A surface of leucines, alanines and aromatic rings, dotted with charged groups, poses a familiar chemical problem: a binder has to cover the greasy parts without cutting polar atoms off from water and leaving them unpaired. Here that surface is a mostly helical site on vertebrate gamma-interferon-inducible lysosomal thiol reductase.

The target sequence: EAVSLELYAESLCPGCRAFTTGQLYGTWLLLGDIMNVTLVPYGNAQEKHDGDKWVFTCQHGPNECLGNLLQACLIHYLPNNADHVPIIYCMEAAENPVSAASQCAALLAPTLNWQQVETCANGTLGNQLMHSNAQLTDALNPPHKYVPWIVFNGAHTEEIQNKAMEALLPMVCSAYKGELPAACGKLTHCLKRKCKLCVDA

The starting minibinder, 86 residues long: SDEEAEKFLDKVERFLEQYEKIVKLVGRDPGSRTKRPFSFAYALMKFMLDILKKFEKEDLSPAVKKRIKRAIKRLEYYIEAYEKSQ

Predicted complex (target, then binder):
């Protein structure tokens, strides 16, 4: 059974960006066939109902809200990890995730209709998707106290959080019950020595 | 085995294709002064290189060994470029 990793994050948080471009991307690239990644952009945002829509206030300003919306819409139209994870990695690696989004999508998913994603992010669909992310985030038990917030195989503990931030790849290898990919089998020396990939977050 | 090696090679080749595109877009290629966001890519490339070199020592088919050598050469190119830029 695949290892489940849920990341509750926000688009402009330095810690979230570091985790996404570091531990998450590298681990998913090597171990994606034994893990399911669920990205939930919302983080420390707030929402209030205003007529027929939700109004969001984001920790790092309106640009973070737009980045969250773009990511939610990308995941909606490209639901497989192999399709959306590289694009979100590209956004988080760029100087400005929001302004890079269309270029990242064009490079990594050239058949995606970018206008459709923009319409989603600025319209009713994106509004509903972000509210759904707000509901998922607000339903966390225990309640999240910071971002990035990691739920690993349905659980969040400080031990889980710290281990994921330091060395996600060996954590996934250790949790998987089936036949391990080559990256897990040939990592033994690296794990013991906490090599650069395994420990730098 | 050939199957294990081929699965790993698929991941390396996909990474290299995506990495080349992303570096050009974000302006942080291996020869650039601004390498900090891509320090994890360097570590990942060195990790993949190590694994490929271990596969190279196994009794694998000539076709798979050819793919391994090609991937090693591509990884070494980017690794060396990054190290020279430091």
């Amino acid at each position: 059974e695949a290892v489940s990793l849920e990341l509750y994050a926000e688009s402009l948080c330095p810690g979230c960006r570091a985790f996404t471009t570091g531990q998450l991307y590298g681990t998913w690239l090597l171990l994606g066939d034994i893990m399911n990644v669920t990205l939930v952009p919302y983080g420390n945002a707030q929402e209030k109902h205003d007529g027929d829509k939700w109004v969001f206030t984001c920790q790092h300003g309106p640009n973070e809200c737009l980045g969250n919306l773009l990511q939610a819409c990308l995941i909606h139209y490209l639901p497989n990890n192999a399709d959306h994870v590289p694009i979100i990695y590209c956004m988080e690696a760029a100087e400005n995730p929001v302004s890079a989004a269309s270029q990242c999508a064009a490079l990594l998913a050239p058949t995606l209709n970018w206008q459709q994603v923009e319409t989603c992010a600025n319209g009713t669909l994106g509004n509903q998707l972000m509210h759904s992310n707000a509901q998922l985030t607000d339903a966390l038990n225990p309640p999240h106290k910071y971002v990035p917030w990691i739920v690993f195989n349905g659980a969040h503990t400080e031990e889980i959080q710290n281990k994921a931030m330091e060395a996600l790849l060996p954590m996934v290898c250790s949790a998987y019950k089936g036949e391990l990919p080559a990256a897990c089998g040939k990592l033994t020396h690296c794990l013991k020595r906490k090599c650069k990939l395994c420990v730098d977050a | 085995s050939d199957e294990e090696a081929e699965k790993f090679l698929d991941k390396v080749e996909r990474f290299l294709e995506q990495y080349e595109k992303i570096v050009k877009l974000v302006g942080r290629d291996p020869g650039s002064r601004t390498k900090r966001p891509f320090s994890f890519a360097y570590a990942l490339m060195k990790f993949m290189l190590d694994i490929l070199k271990k596969f190279e020592k196994e009794d694998l088919s000539p076709a798979v060994k050819k793919r391994i050598k090609r991937a090693i050469k591509r990884l070494e190119y980017y690794i060396e470029a990054y190290e020279k830029s430091q």

Every structure and binding effect below is computed, not measured. The binder meets the target mainly through its first two helices. Each candidate carries script-chosen swaps and is compared with the template, the best design so far.

## Positions 40, 47 and 54

Is there a binding penalty for swapping phenylalanine 40 to leucine, phenylalanine 47 to tryptophan and lysine 54 to arginine? Yes, a large predicted one, so the template stays.

In the second helix, Phe47 rests on target Leu30 and Leu187, while the other two residues only graze the site. The candidate has no reliable bound position. Tryptophan may be too bulky, but no swap is tested alone.

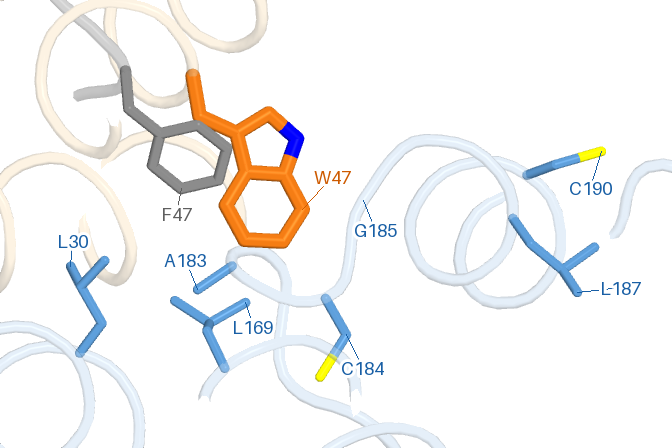
Phenylalanine 47 to tryptophan, with the old side chain gray, the new one orange, and target residues including Leu30 and Leu187 blue. The close-ups each come from a single predicted structure, whose polar contacts are dashed; only those that persist from model to model count as bonds in the text.

## Position 11

True or false: swapping lysine 11 to phenylalanine leaves binding about the same? False; predicted binding is far worse, and the swap is dropped.

Lys11, in the first helix, forms a salt bridge with target Asp33, lies against target Leu30 and hydrogen-bonds to its backbone. Phenylalanine can make neither polar interaction, which probably explains why no convincing complex emerges.

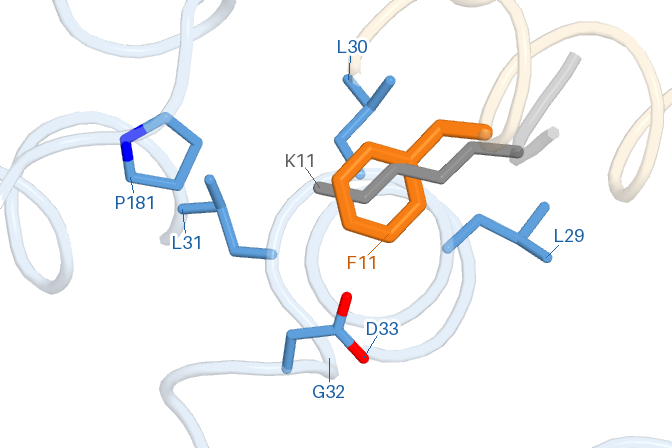
Lysine 11 to phenylalanine, near target Leu30 and Asp33.

## Position 14

How would binding shift with arginine 14 to phenylalanine? It is predicted to strengthen, and this candidate becomes the template.

Arg14, also in the first helix, has no lasting partner. Phe14 settles against target Trp28, Leu29 and Pro86, a nonpolar patch that seems to suit a ring. The binder also shifts, and its Lys21 reaches target Leu108.

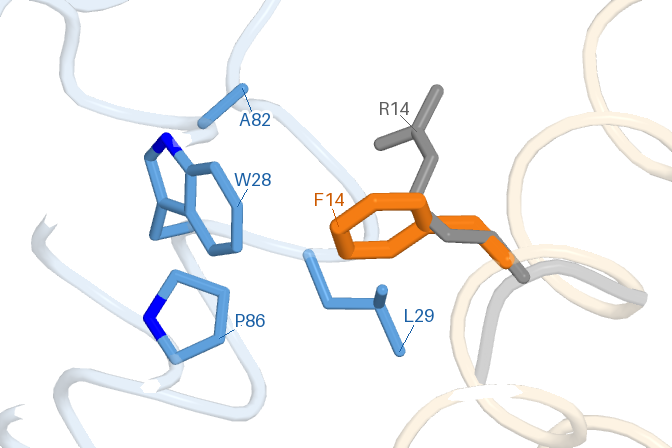
Arginine 14 to phenylalanine, with target Trp28, Leu29 and Pro86.

## Positions 11, 25 and 34

Can we tell how binding moves with lysine 11 to phenylalanine, leucine 25 to threonine and threonine 34 to asparagine? It moves sharply downward in the prediction, so none is kept.

The binder cannot be placed with confidence. Losing the salt bridge to target Asp33 may be enough, given the earlier Phe11 result. Threonine also offers less nonpolar surface where Leu25 covers target Gln103, Cys104 and Leu107.

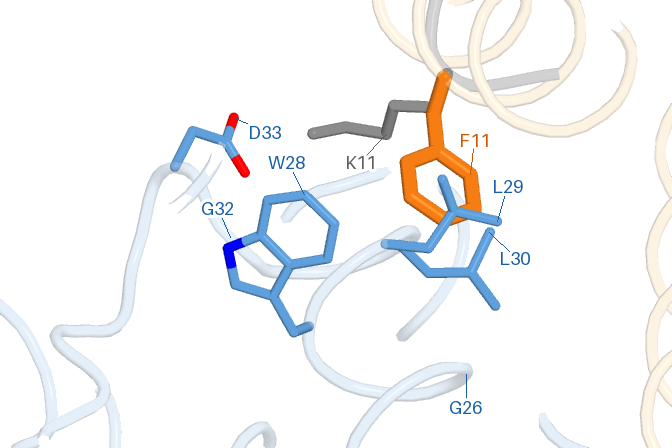
Lysine 11 to phenylalanine, overlaid on the template's pose near target Leu30 and Asp33.

## Position 14 again

Should phenylalanine 14 to glutamate go into affinity maturation? No; it badly undermines modelled binding, and Phe14 stays.

Glu14 loses the contacts with target Trp28, Leu29 and Pro86. The binder moves, gaining some contacts and shedding others. Neither charged residue tried here engages the patch, suggesting that it needs a hydrophobic partner.

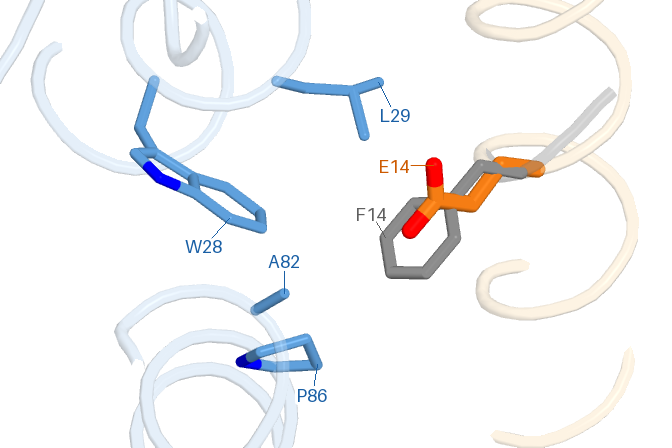
Phenylalanine 14 to glutamate, beside target Trp28, Leu29 and Pro86.

## Positions 11, 47 and 48

What do lysine 11 to arginine, phenylalanine 47 to leucine and methionine 48 to isoleucine do to affinity? They lower the predicted affinity, leaving the template unchanged.

Arg11 keeps the salt bridge to target Asp33, and Ile48 still touches target Leu30. Phe47 spans target Leu30, Leu169 and Leu187, whereas Leu47 reaches only the last. Thinner packing is a plausible cause, though the swaps cannot be separated.

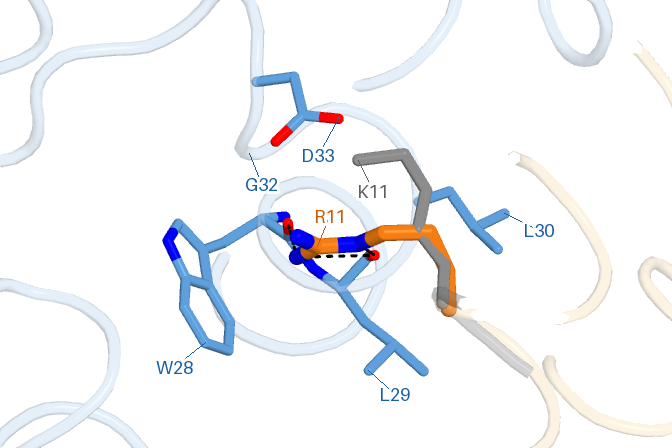
Lysine 11 to arginine, with target Trp28, Leu29 and Asp33.

## Positions 11, 33 and 50

Any cost from lysine 11 to tryptophan, arginine 33 to histidine and aspartate 50 to tryptophan? Yes, a heavy computed cost, and all three are discarded.

No dependable binding arrangement appears. Binder Arg33 and Asp50 have little contact to lose, so suspicion falls on Trp11, which cannot pair with the charge on target Asp33.

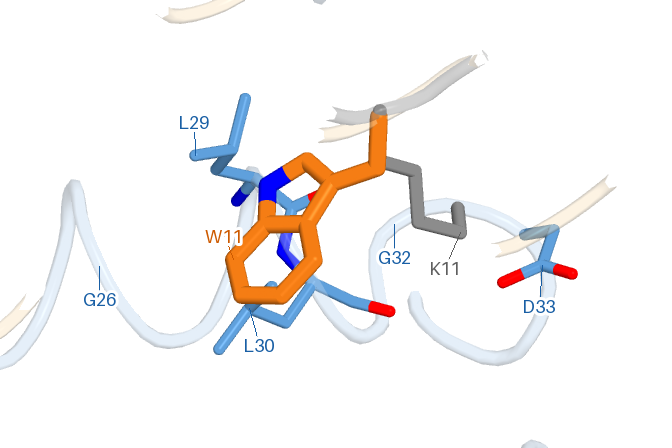
Lysine 11 to tryptophan, overlaid on the template's pose near target Leu30 and Asp33.

## Positions 18, 40 and 51

Is it true that a candidate with glutamine 18 to aspartate, phenylalanine 40 to aspartate and isoleucine 51 to methionine binds much like the template? No; it is predicted to bind better, and all three carry forward.

Phe40 lies against target Gly22 and Leu191, whereas Asp40 hydrogen-bonds to target Thr21 and the Gly22 backbone. Asp18 turns a glancing contact with target Leu108 into a firmer one. Met51 trades target Ala183 for Ala182 while keeping Lys186. The hydrogen bonds are an appealing explanation, but credit belongs to the set.

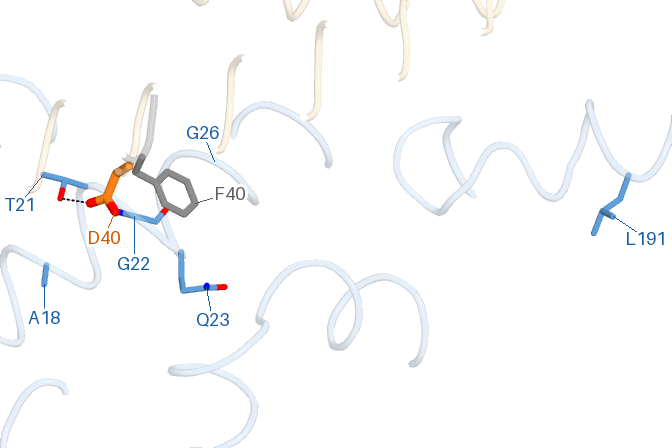
Phenylalanine 40 to aspartate, with target Thr21, Gly22 and Leu191.

## Position 51

What would happen if the binder took on methionine 51 to threonine? Binding is expected to weaken, so Met51 remains.

From the second helix, methionine stretches to target Ala182 and Lys186. Threonine holds neither contact, apparently because it is too short.

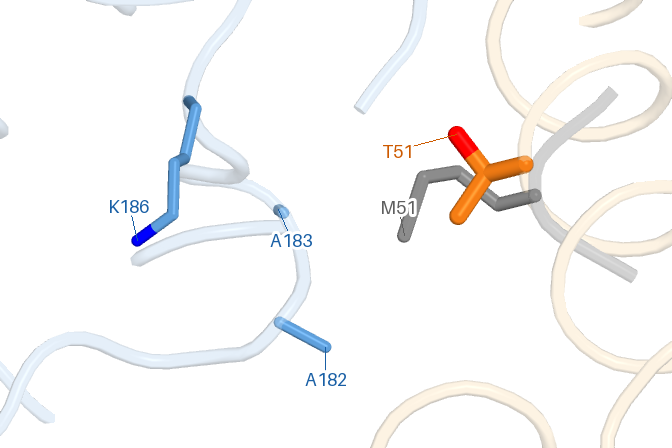
Methionine 51 to threonine, near target Ala182 and Lys186.

## Position 37

How does binding shift, if at all, with proline 37 to glutamate? It hardly shifts in the prediction, and the template stands.

Glu37 keeps proline's contact with target Ala93 and adds a hydrogen bond to target Tyr89. Meanwhile binder Arg33 approaches target Arg17, another positive charge. That repulsion, or the cost of stripping water from glutamate, may cancel the gain.

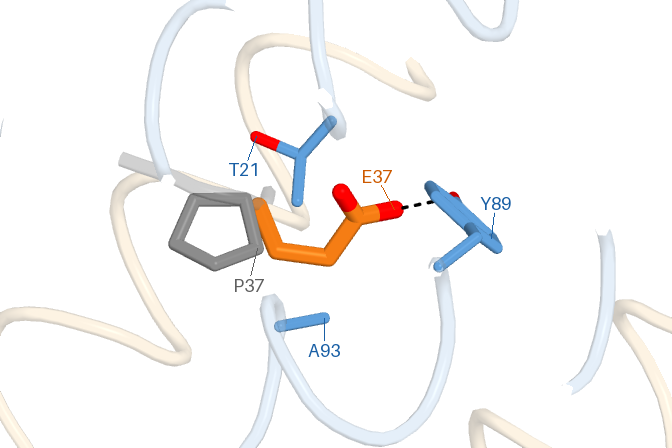
Proline 37 to glutamate, with target Tyr89 and Ala93.

## Positions 8, 15 and 40

Are phenylalanine 8 to valine, phenylalanine 15 to isoleucine and aspartate 40 to serine worth carrying forward? No; computed binding falls steeply.

In the template, Phe8 covers target Leu30, Phe15 covers target Tyr25 and Leu29, and Asp40 bonds to target Thr21 and Gly22. With all three side chains smaller, the binder finds no trustworthy position. Which loss matters most is unresolved.

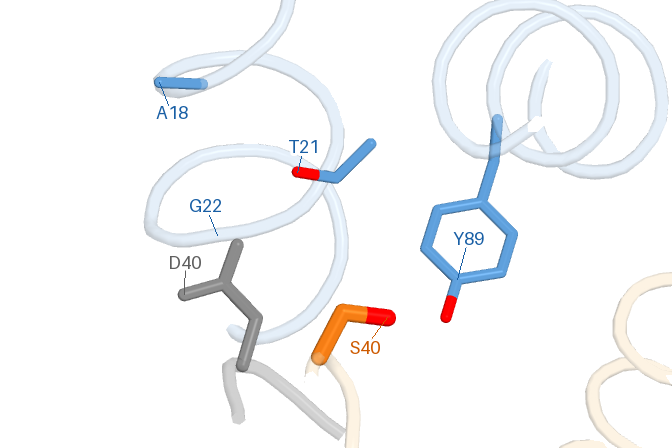
Aspartate 40 to serine, overlaid on the template's pose near target Thr21 and Gly22.

## Position 4

What does glutamate 4 to glutamine do to affinity? Nothing meaningful; predicted affinity holds steady, and the swap is not adopted.

Neither side chain makes sustained contact with the target, so this charge near the start of the first helix seems to matter little.

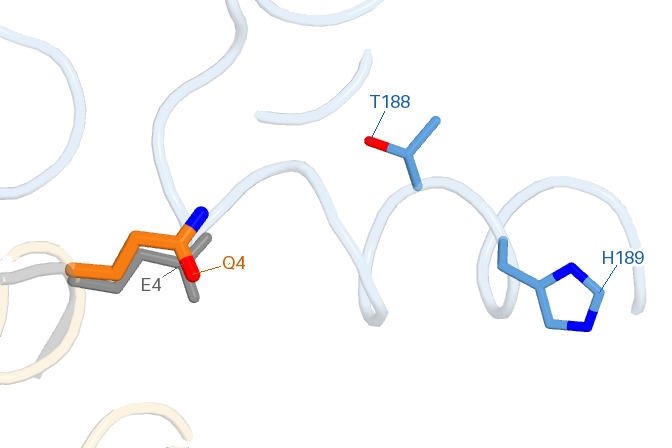
Glutamate 4 to glutamine, with target Thr188 and His189.

## Positions 25, 26 and 37

Does binding pay a price for leucine 25 to valine, valine 26 to leucine and proline 37 to alanine? No, the prediction is a bonus, making this the new template.

Val25 keeps target Gln103 and Cys104 and exchanges Leu107 for Cys90. Leu26 sits against target Ala93 and Ala94, which the shorter valine only brushes, while Ala37 preserves proline's contact. Binder Arg28 and the Gly31 backbone gain hydrogen bonds to target Gln103 and Glu95, respectively. Together, the swaps seem to seat the end of the first helix more snugly.

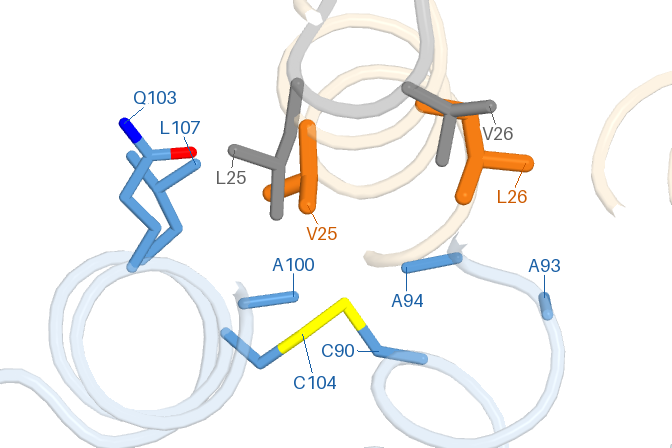
Leucine 25 to valine and valine 26 to leucine, with target Cys90, Ala93, Ala94, Gln103 and Cys104.

## Positions 22, 31 and 41

True or false: isoleucine 22 to valine, glycine 31 to alanine and alanine 41 to threonine together make little difference? False; modelled binding is worse, so they are set aside.

Val22 retains target Tyr89 and Cys90 but loses Leu108. Binder positions 31 and 32 both lose backbone hydrogen bonds to target Glu95, perhaps because the loop needs glycine's flexibility. A new hydrogen bond from Thr41 to target Tyr89 apparently does not compensate.

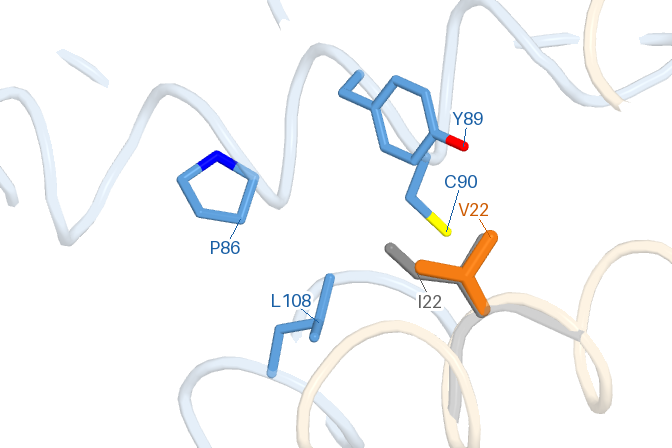
Isoleucine 22 to valine, among target Tyr89, Cys90 and Leu108.

## Position 32

Can we say how serine 32 to proline moves binding? Predicted binding stays about level, and Ser32 is retained.

Proline has no backbone NH, and the hydrogen bond to target Glu95 disappears. Binder Thr34 gains one to the backbone of target Ala93, and nearby packing rearranges, so gains and losses may balance.

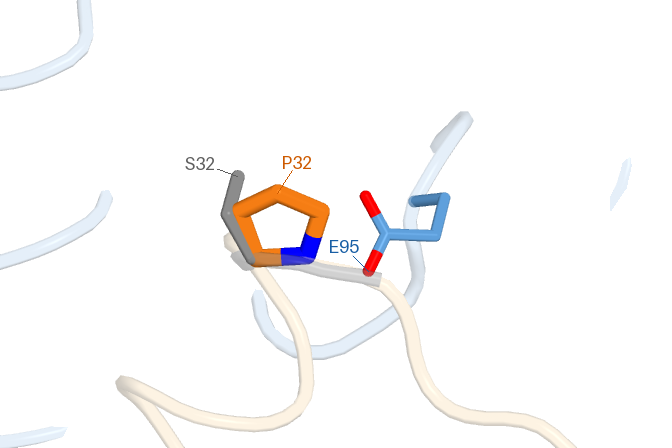
Serine 32 to proline, beside target Glu95.

## What the target wants

The best design overall carries Phe14, Asp18, Val25, Leu26, Ala37, Asp40 and Met51. It is predicted to bind far better than the starting design, through a confidently modelled interface.

Its sequence: SDEEAEKFLDKVEFFLEDYEKIVKVLGRDPGSRTKRAFSDAYALMKFMLDMLKKFEKEDLSPAVKKRIKRAIKRLEYYIEAYEKSQ

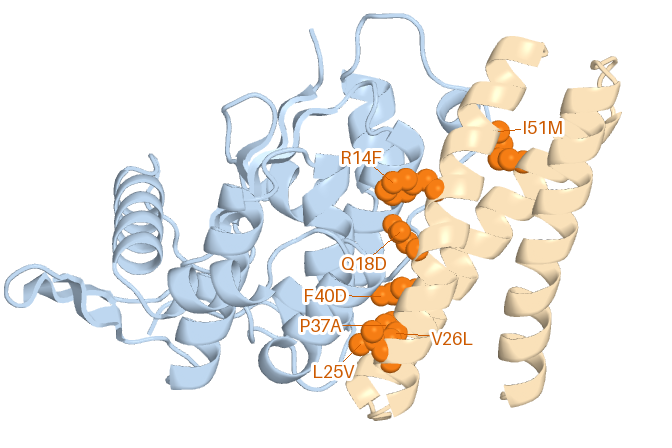
The final complex, with the target pale blue, the binder pale orange, and side chains that differ from the start as orange spheres.

The predictions favor broad hydrophobic cover over target Tyr25, Trp28, Leu29 and Leu30, supplied by binder Phe8, Phe14, Phe15, Leu44, Phe47 and Met48. Single swaps give the clearest support for a ring at binder position 14, a positive side chain at 11 facing target Asp33, and a nonpolar one at 51 long enough to reach target Lys186.

Grouped swaps suggest, less firmly, well-fitted aliphatic residues at binder positions 22, 25 and 26, aspartate at 40, and glycine in the loop facing target Glu95. The predictions argue against aromatics at 11, charges at 14, a short polar residue at 51, and shrinking several interface residues at once. They also give no reason to count on an extra hydrogen bond alone to improve binding.